Q: What is the target, and where does the binder sit?

A: It is a cobalamin-binding protein from Rhodobacterales, possibly one domain of it. The modelled site spans helices and loops, mixing acidic and hydrophobic side chains. All structures and binding effects here are model predictions, not experimental findings.

Q: The target sequence is: MAPPHPEVGDSSGDEAAADITCLPFAQVTAEALDRIRPDVVVSSLVGPGFDCLDLSERLAAAGFRGKYRAIAPTVPDPDLVRREITDRFPALDFDLVVLADRS

The starting binder, a nanobody numbered sequentially along its chain, is: DVQLVESGGGLVQPGGSLRLSCAASGDTSYIYYMGWYRQAPGKQRELVATISLGGSTHYADSVKGRFTISRDNAKNTVYLQMNSLRPEDTAVYYCNARVFSPSGEYEYYWGQGTLVTVSS

The two are predicted to dock like this:
């Protein structure tokens, strides 16, 4: 797992636990989302050529209705990030998962 | 570390324009996000405009169509062009930069602010 990339997956699990598709940010398109039909998209907060705002914008533009979760180890002001995405994309089911808060 | 210096604030009449600048210096190669925030007396700091690593911009509803954020990567500088200014735009404007280091740490940096006063 070298660089962080957006991941899409089926959280329902009707296939085995390997029902995860990893895409570079450039390949996260409306066509790919329509083909994969993911329940959940996961990404790092920042990745190659994108941040969570960039990916949120693309998901919202594609009409994505599932969950988007950005992952970060620690973040100085996580609520600032959450408000920025939620205010911009109120229909997007976004959350920021801060790993340090869960440990 | 990153240091941010805002400039361009001042007194302007309603309907006027100002251009704010935020020059970043120091360890700027890992900045992935820059934005403008403002804080009026007695109020919480609020988002004004942001620009992402991928170049996507975002604006608070109250400034859409009047303010434009842009950046000059060669100068490590972001700008906020403020047109059609209103008295409610009066605030101290702060630049924010967000850094993601190679060690996987996120850090936020703030400038000291530049005062914008819109009054006749």
């Amino acid at each position: 797992m070298a660089p962080p990339h957006p991941e899409v997956g089926d959280s329902s699990g009707d296939e085995a636990a390997a029902d995860i598709t990893c895409l570079p940010f450039a390949q996260v398109t409306a066509e790919a989302l329509d083909r994969i039909r993911p329940d959940v998209v996961v990404s790092s907060l920042v990745g190659p050529g994108f941040d969570c705002l960039d990916l949120s914008e693309r998901l919202a533009a594609a009409g994505f209705r599932g969950k988007y979760r950005a992952i970060a180890p620690t973040v100085p002001d996580p609520d600032l990030v959450r408000r920025e995405i939620t205010d911009r994309f109120p229909a997007l089911d976004f959350d920021l998962v801060v790993l340090a808060d869960r440990s | 570390d990153v240091q941010l210096v805002e400039s361009g604030g001042g007194l302007v009449q309603p309907g006027g324009s100002l251009r704010l600048s935020c020059a970043a210096s120091g360890d700027t190669s890992y900045i992935y996000y820059m934005g403008w925030y403002r804080q009026a007396p007695g109020k919480q700091r609020e988002l004004v405009a942001t620009i992402s690593l991928g170049g996507s911009t975002h604006y608070a509803d109250s400034v859409k169509g009047r303010f434009t954020i842009s950046r000059d990567n060669a100068k490590n500088t972001v700008y906020l062009q403020m047109n059609s200014l209103r008295p409610e735009d009066t605030a101290v404007y702060y630049c924010n930069a967000r850094v993601f280091s190679p060690s996987g740490e996120y850090e936020y940096y703030w400038g000291q602010g530049t005062l914008v006063t819109v009054s006749s």

Does Ser56→Lys in the binder's CDR2 leave predicted affinity intact?

A: No, predicted affinity drops. Ser56 hydrogen-bonds to the target's Asp54 and Glu57, while the mutant cannot be placed reliably. Lysine complements their charge but is probably too long to replace those bonds.

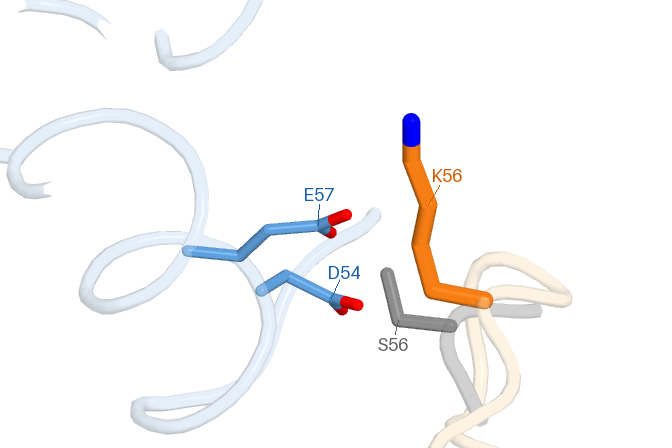
Ser56→Lys beside target Asp54 and Glu57, with the old side chain gray, the new one orange and target residues blue. Throughout, dashed lines are the polar contacts of just the one model drawn; the text goes by what most predictions agree on, which may be fewer bonds.

Q: True or false: Tyr106→Trp in CDR3 would outperform the working design, still the starting sequence.

A: False, it is predicted to underperform. Tyr106 rests against the target's Leu45, Val46, Ala72 and Pro73 and hydrogen-bonds to Val46's backbone. Tryptophan leaves the pose uncertain, perhaps because it is bulkier and lacks the hydroxyl.

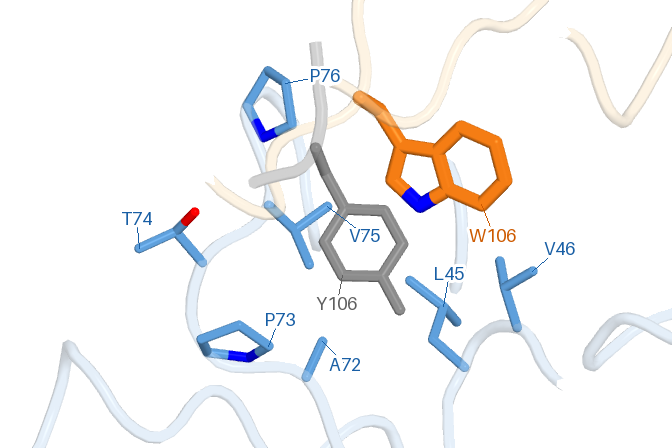
Tyr106→Trp with target Leu45, Val46, Ala72 and Pro73.

Q: Is it correct to say that Gly55→Lys in CDR2 improves binding?

A: Incorrect; predicted binding is on par. Either residue only grazes the target's Asp54, so the added charge apparently finds no partner. Glycine stays.

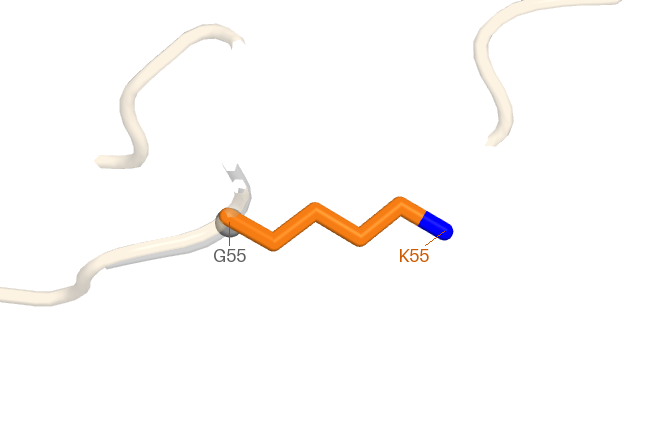
Gly55→Lys, with no target residue near enough to draw.

Q: Does Gly104→Asn in CDR3 preserve affinity?

A: Yes, predicted affinity is intact. Both residues merely brush the target's Pro73, leaving the amide little to do. The change is not kept.

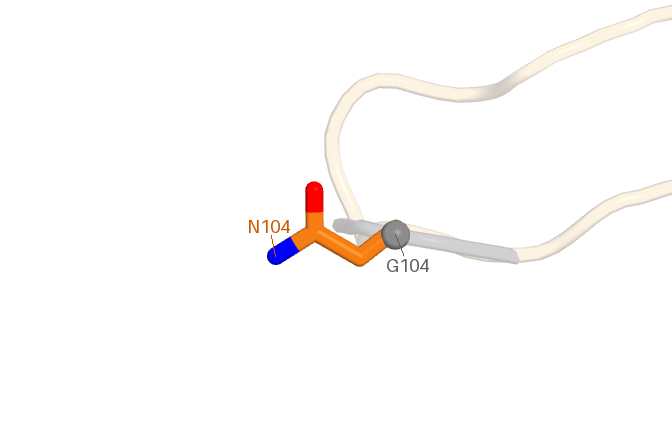
Gly104→Asn, with no target residue close enough to show.

Q: True or false: Tyr32→Asp in CDR1 with Thr50→Arg in CDR2 would beat the working design.

A: False, the pair is predicted to do far worse. Tyr32 lies against the target's Val46 and Asp51, and Thr50 skims its Leu53; the mutant has no dependable pose. Aspartate might repel Asp51 and arginine might crowd Leu53, but their effects cannot be separated.

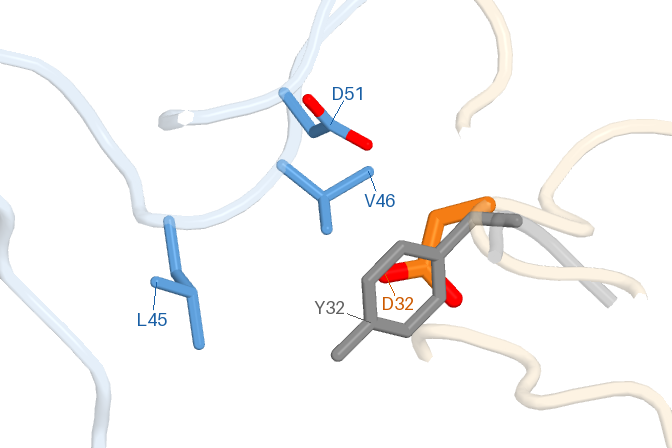
Tyr32→Asp with target Leu45, Val46 and Asp51.

Q: Is it correct that Tyr108→Phe in CDR3 outperforms the working design?

A: Correct, it is predicted to bind better and becomes the working design. Tyrosine contacts the target's Pro76 and Asp77; phenylalanine also reaches Val75, Leu80 and Val81. Losing the hydroxyl plausibly lets the ring settle into this hydrophobic patch. Elsewhere, binder Leu53 meets target Phe50.

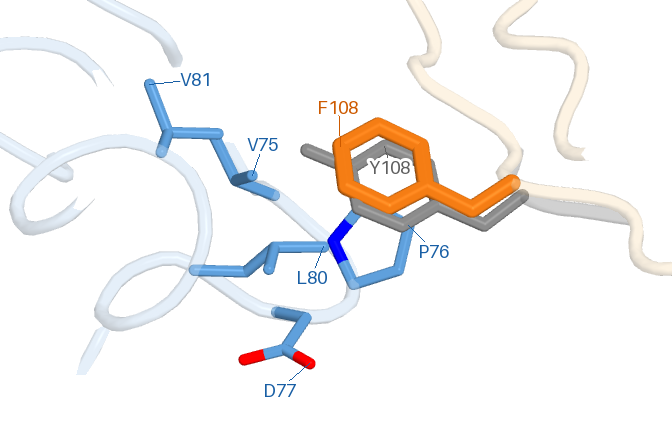
Tyr108→Phe with target Val75, Pro76, Asp77, Leu80 and Val81.

Q: Does Phe108→Val leave affinity intact?

A: No, predicted affinity falls. The ring's packing from target Val75 to Val81 gives way to an uncertain pose. Valine is hydrophobic but probably too short to span the patch.

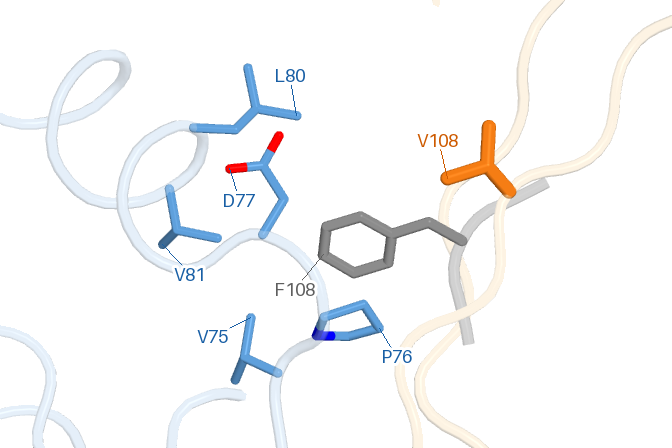
Phe108→Val with target Val75, Pro76, Asp77, Leu80 and Val81.

Q: True or false: Arg98→Phe with Tyr106→Lys, both in CDR3, would outperform the working design.

A: False, the prediction is weaker binding. Arg98 forms a salt bridge with the target's Glu84, which phenylalanine cannot, and lysine lacks the ring Tyr106 lays against the target's Leu45, Val46 and Ala72. No reliable pose emerges, and either change could be responsible.

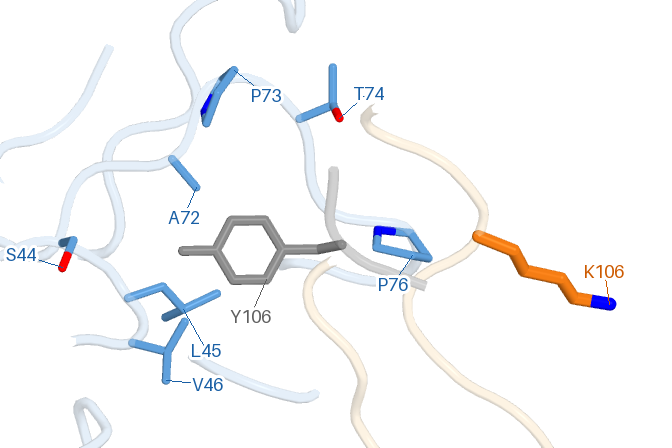
Tyr106→Lys, laid onto the earlier design's pose, with target Leu45, Val46, Ala72 and Pro73.

Q: Is it correct that Ser52→Asp in CDR2 improves on the working design?

A: Incorrect; it is predicted to underperform. Serine touches the target's Leu53 and hydrogen-bonds to its Asp54. Aspartate puts a negative charge beside Asp54, so repulsion is the likely cause. Binder Ser56 also loses its bond to Asp54, and binder Leu53 leaves target Phe50.

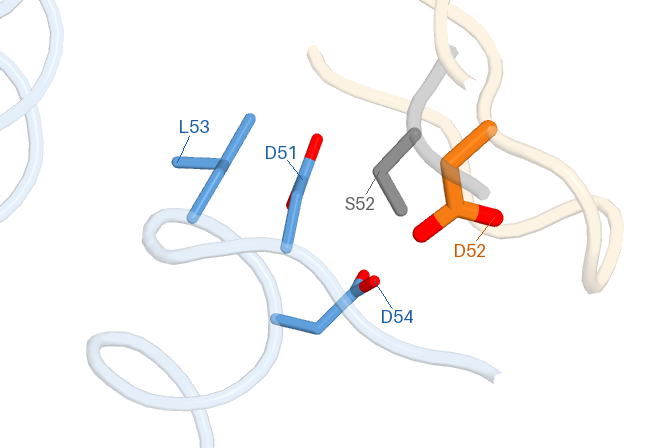
Ser52→Asp with target Asp51, Leu53 and Asp54.

Q: Does Tyr106→Lys alone preserve affinity?

A: No, predicted affinity drops sharply. Tyrosine's packing and its bond to the backbone of target Val46 give way to an unreliable pose. Since tryptophan also loses, the spot seems to suit tyrosine's particular size and hydroxyl.

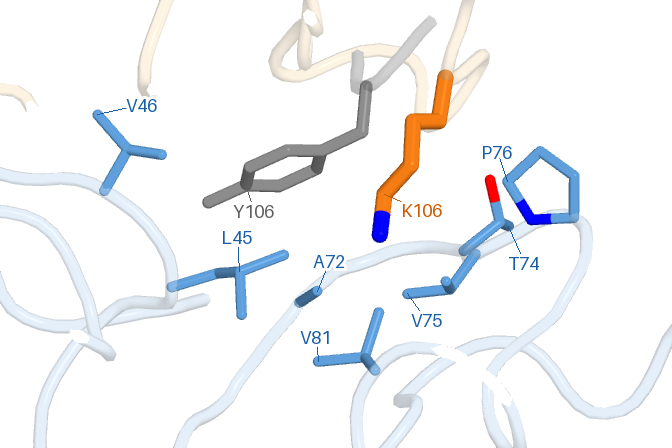
Tyr106→Lys with target Leu45, Val46 and Ala72.

Q: True or false: Phe108→Leu would beat the working design.

A: False, it is expected to bind less well. Leucine only grazes the target's Pro76 and Leu80, where the ring covers the patch. Binder Phe100 also leaves target Val46, and new contacts from binder Tyr33 and Leu53 apparently don't compensate. Together with valine, this suggests a flat ring matters here.

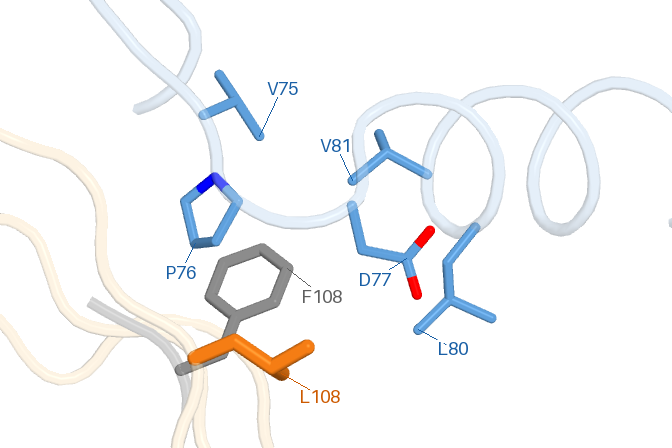
Phe108→Leu with target Val75, Pro76, Asp77, Leu80 and Val81.

Q: Is it correct that Phe100→Met in CDR3 binds better?

A: Incorrect; the two are predicted to tie. Both lean on the target's Val46, a contact that seems not to need a ring. Phenylalanine stays.

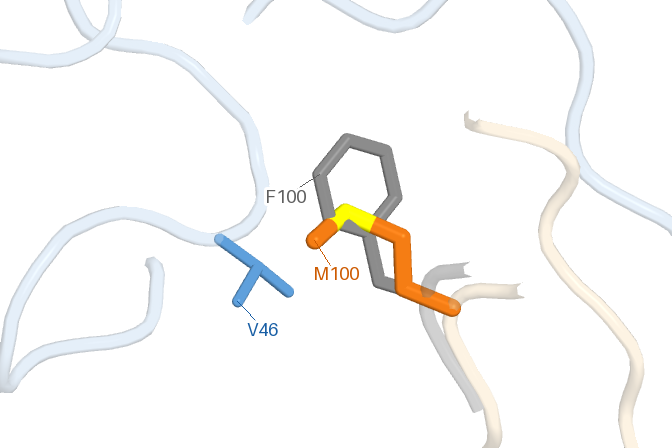
Phe100→Met with target Val46.

Q: Does Tyr33→Arg in CDR1 leave affinity intact?

A: Predicted affinity actually increases, and the change joins Phe108 in the working design. Tyrosine hydrogen-bonds to the target's Glu84; arginine instead forms a salt bridge with its Asp51 and lies along its Leu53. A long, positive side chain plausibly suits acids flanking a hydrophobic residue, although binder Leu53 loses contact with target Phe50.

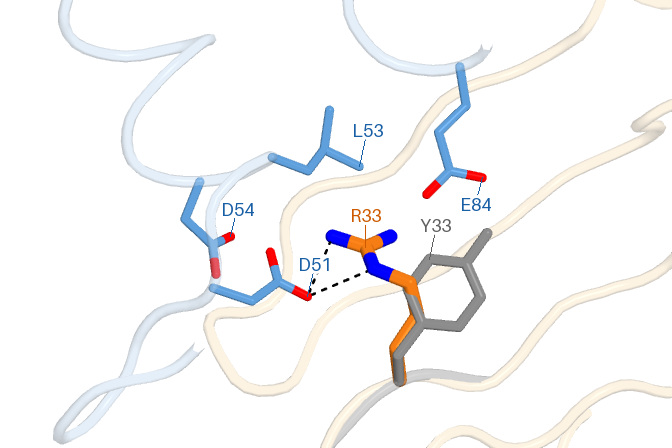
Tyr33→Arg with target Asp51, Leu53, Asp54 and Glu84.

Q: True or false: Thr50→Phe in CDR2 would outperform the working design.

A: False, it is predicted to underperform. Phenylalanine presses on the target's Leu53, which threonine hardly reaches, and binder Arg33 gains a salt bridge to target Glu84. These added contacts don't explain the loss.

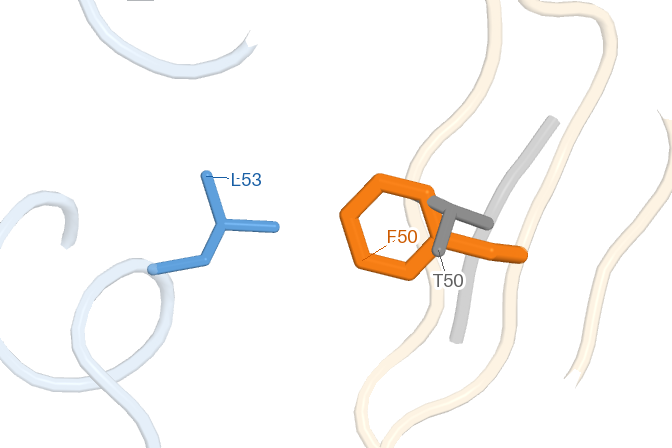
Thr50→Phe with target Leu53.

Q: Is it correct that Phe100→Arg with Ser103→Ile, both in CDR3, outperforms the working design?

A: Correct, predicted binding improves, and both are carried forward. Arginine keeps the contact with target Val46, while position 103 has no lasting contact before or after. Elsewhere, binder Arg33 gains a salt bridge to target Glu84, binder Ser56 meets target Leu53, and binder His58 meets Glu84. Binder Tyr37 loses its bond to Glu84, and binder Phe108 leaves target Val81. The benefit may be indirect, and neither change can be credited alone.

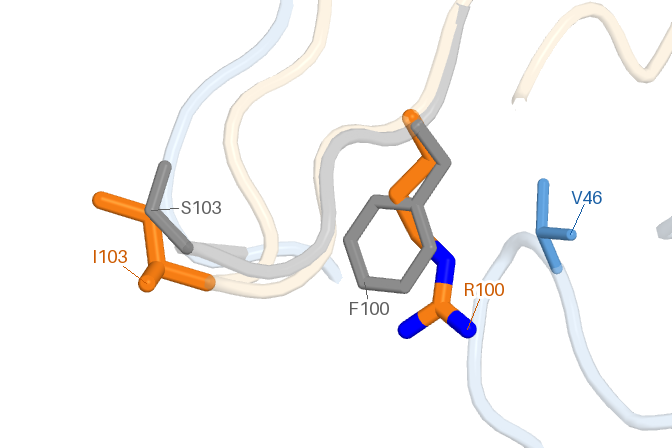
Phe100→Arg and Ser103→Ile with target Val46.

Q: Does Tyr32→His preserve affinity?

A: No, predicted affinity falls steeply. Histidine still touches the target's Val46 and Asp51, but the pose shifts. Binder Arg33 trades target Glu84 for Asp54, binder Ser52 loses its bond to Asp54, and binder Ser56 leaves target Leu53, although binder Tyr37 regains Glu84. Tyrosine's larger ring may hold the binder in register.

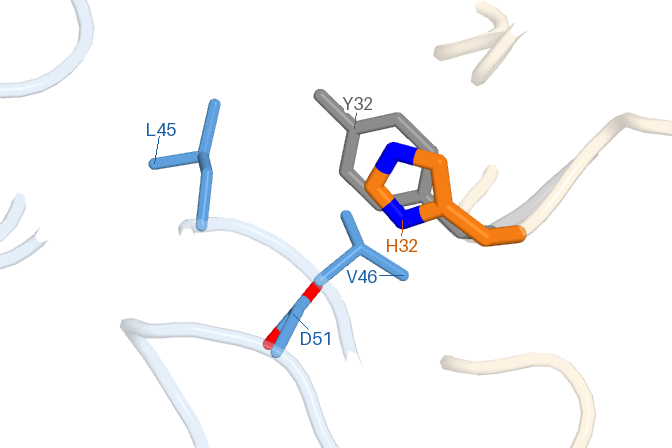
Tyr32→His with target Leu45, Val46 and Asp51.

Q: True or false: Pro102→Ser in CDR3 would beat the working design.

A: False, the predictions tie. Neither residue makes steady contact with the target, which probably explains the indifference. Proline stays.

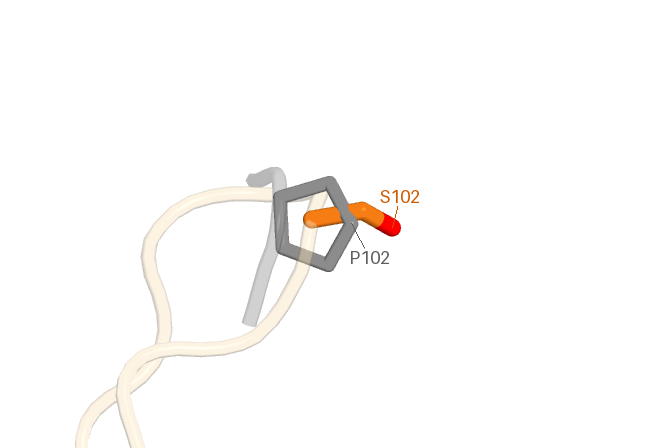
Pro102→Ser, with no target residue near enough to draw.

Q: Which design is best overall?

A: The one carrying Tyr33→Arg, Phe100→Arg, Ser103→Ile and Tyr108→Phe. It is predicted to bind far better than the start, with moderate confidence in its interface.

Its sequence is: DVQLVESGGGLVQPGGSLRLSCAASGDTSYIYRMGWYRQAPGKQRELVATISLGGSTHYADSVKGRFTISRDNAKNTVYLQMNSLRPEDTAVYYCNARVRSPIGEYEFYWGQGTLVTVSS

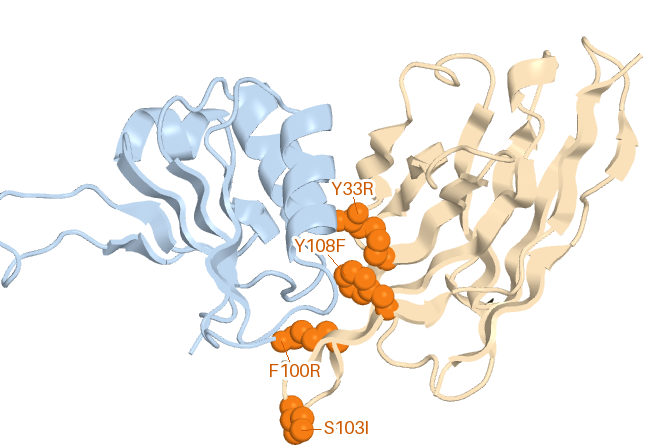
The final complex, target pale blue and binder pale orange, with side chains that differ from the start as orange spheres.

Q: What does this target want from a binder?

A: The predictions favor three rings on the binder: Tyr32 against target Val46 and Asp51, Tyr106 against Leu45, Val46, Ala72 and Pro73, and Phe108 against Pro76 and Asp77. For the target's acids, they favor binder Arg33 bridging Asp51 and Glu84, binder Arg98 pairing with Glu84, and small hydrogen-bonding serines at binder positions 52 and 56 facing Asp54, with Ser56 also reaching Glu57. Binder position 100 accepts several long side chains against target Val46, while 55, 102 and 104 tolerate the changes tried.

They disfavor negative charge beside target Asp54, lysine at binder position 56, bulk at 50, aliphatic replacements at 108, and the substitutes tried for Tyr32 and Tyr106. Positive charge appears to help only where it fits the space and reaches a partner.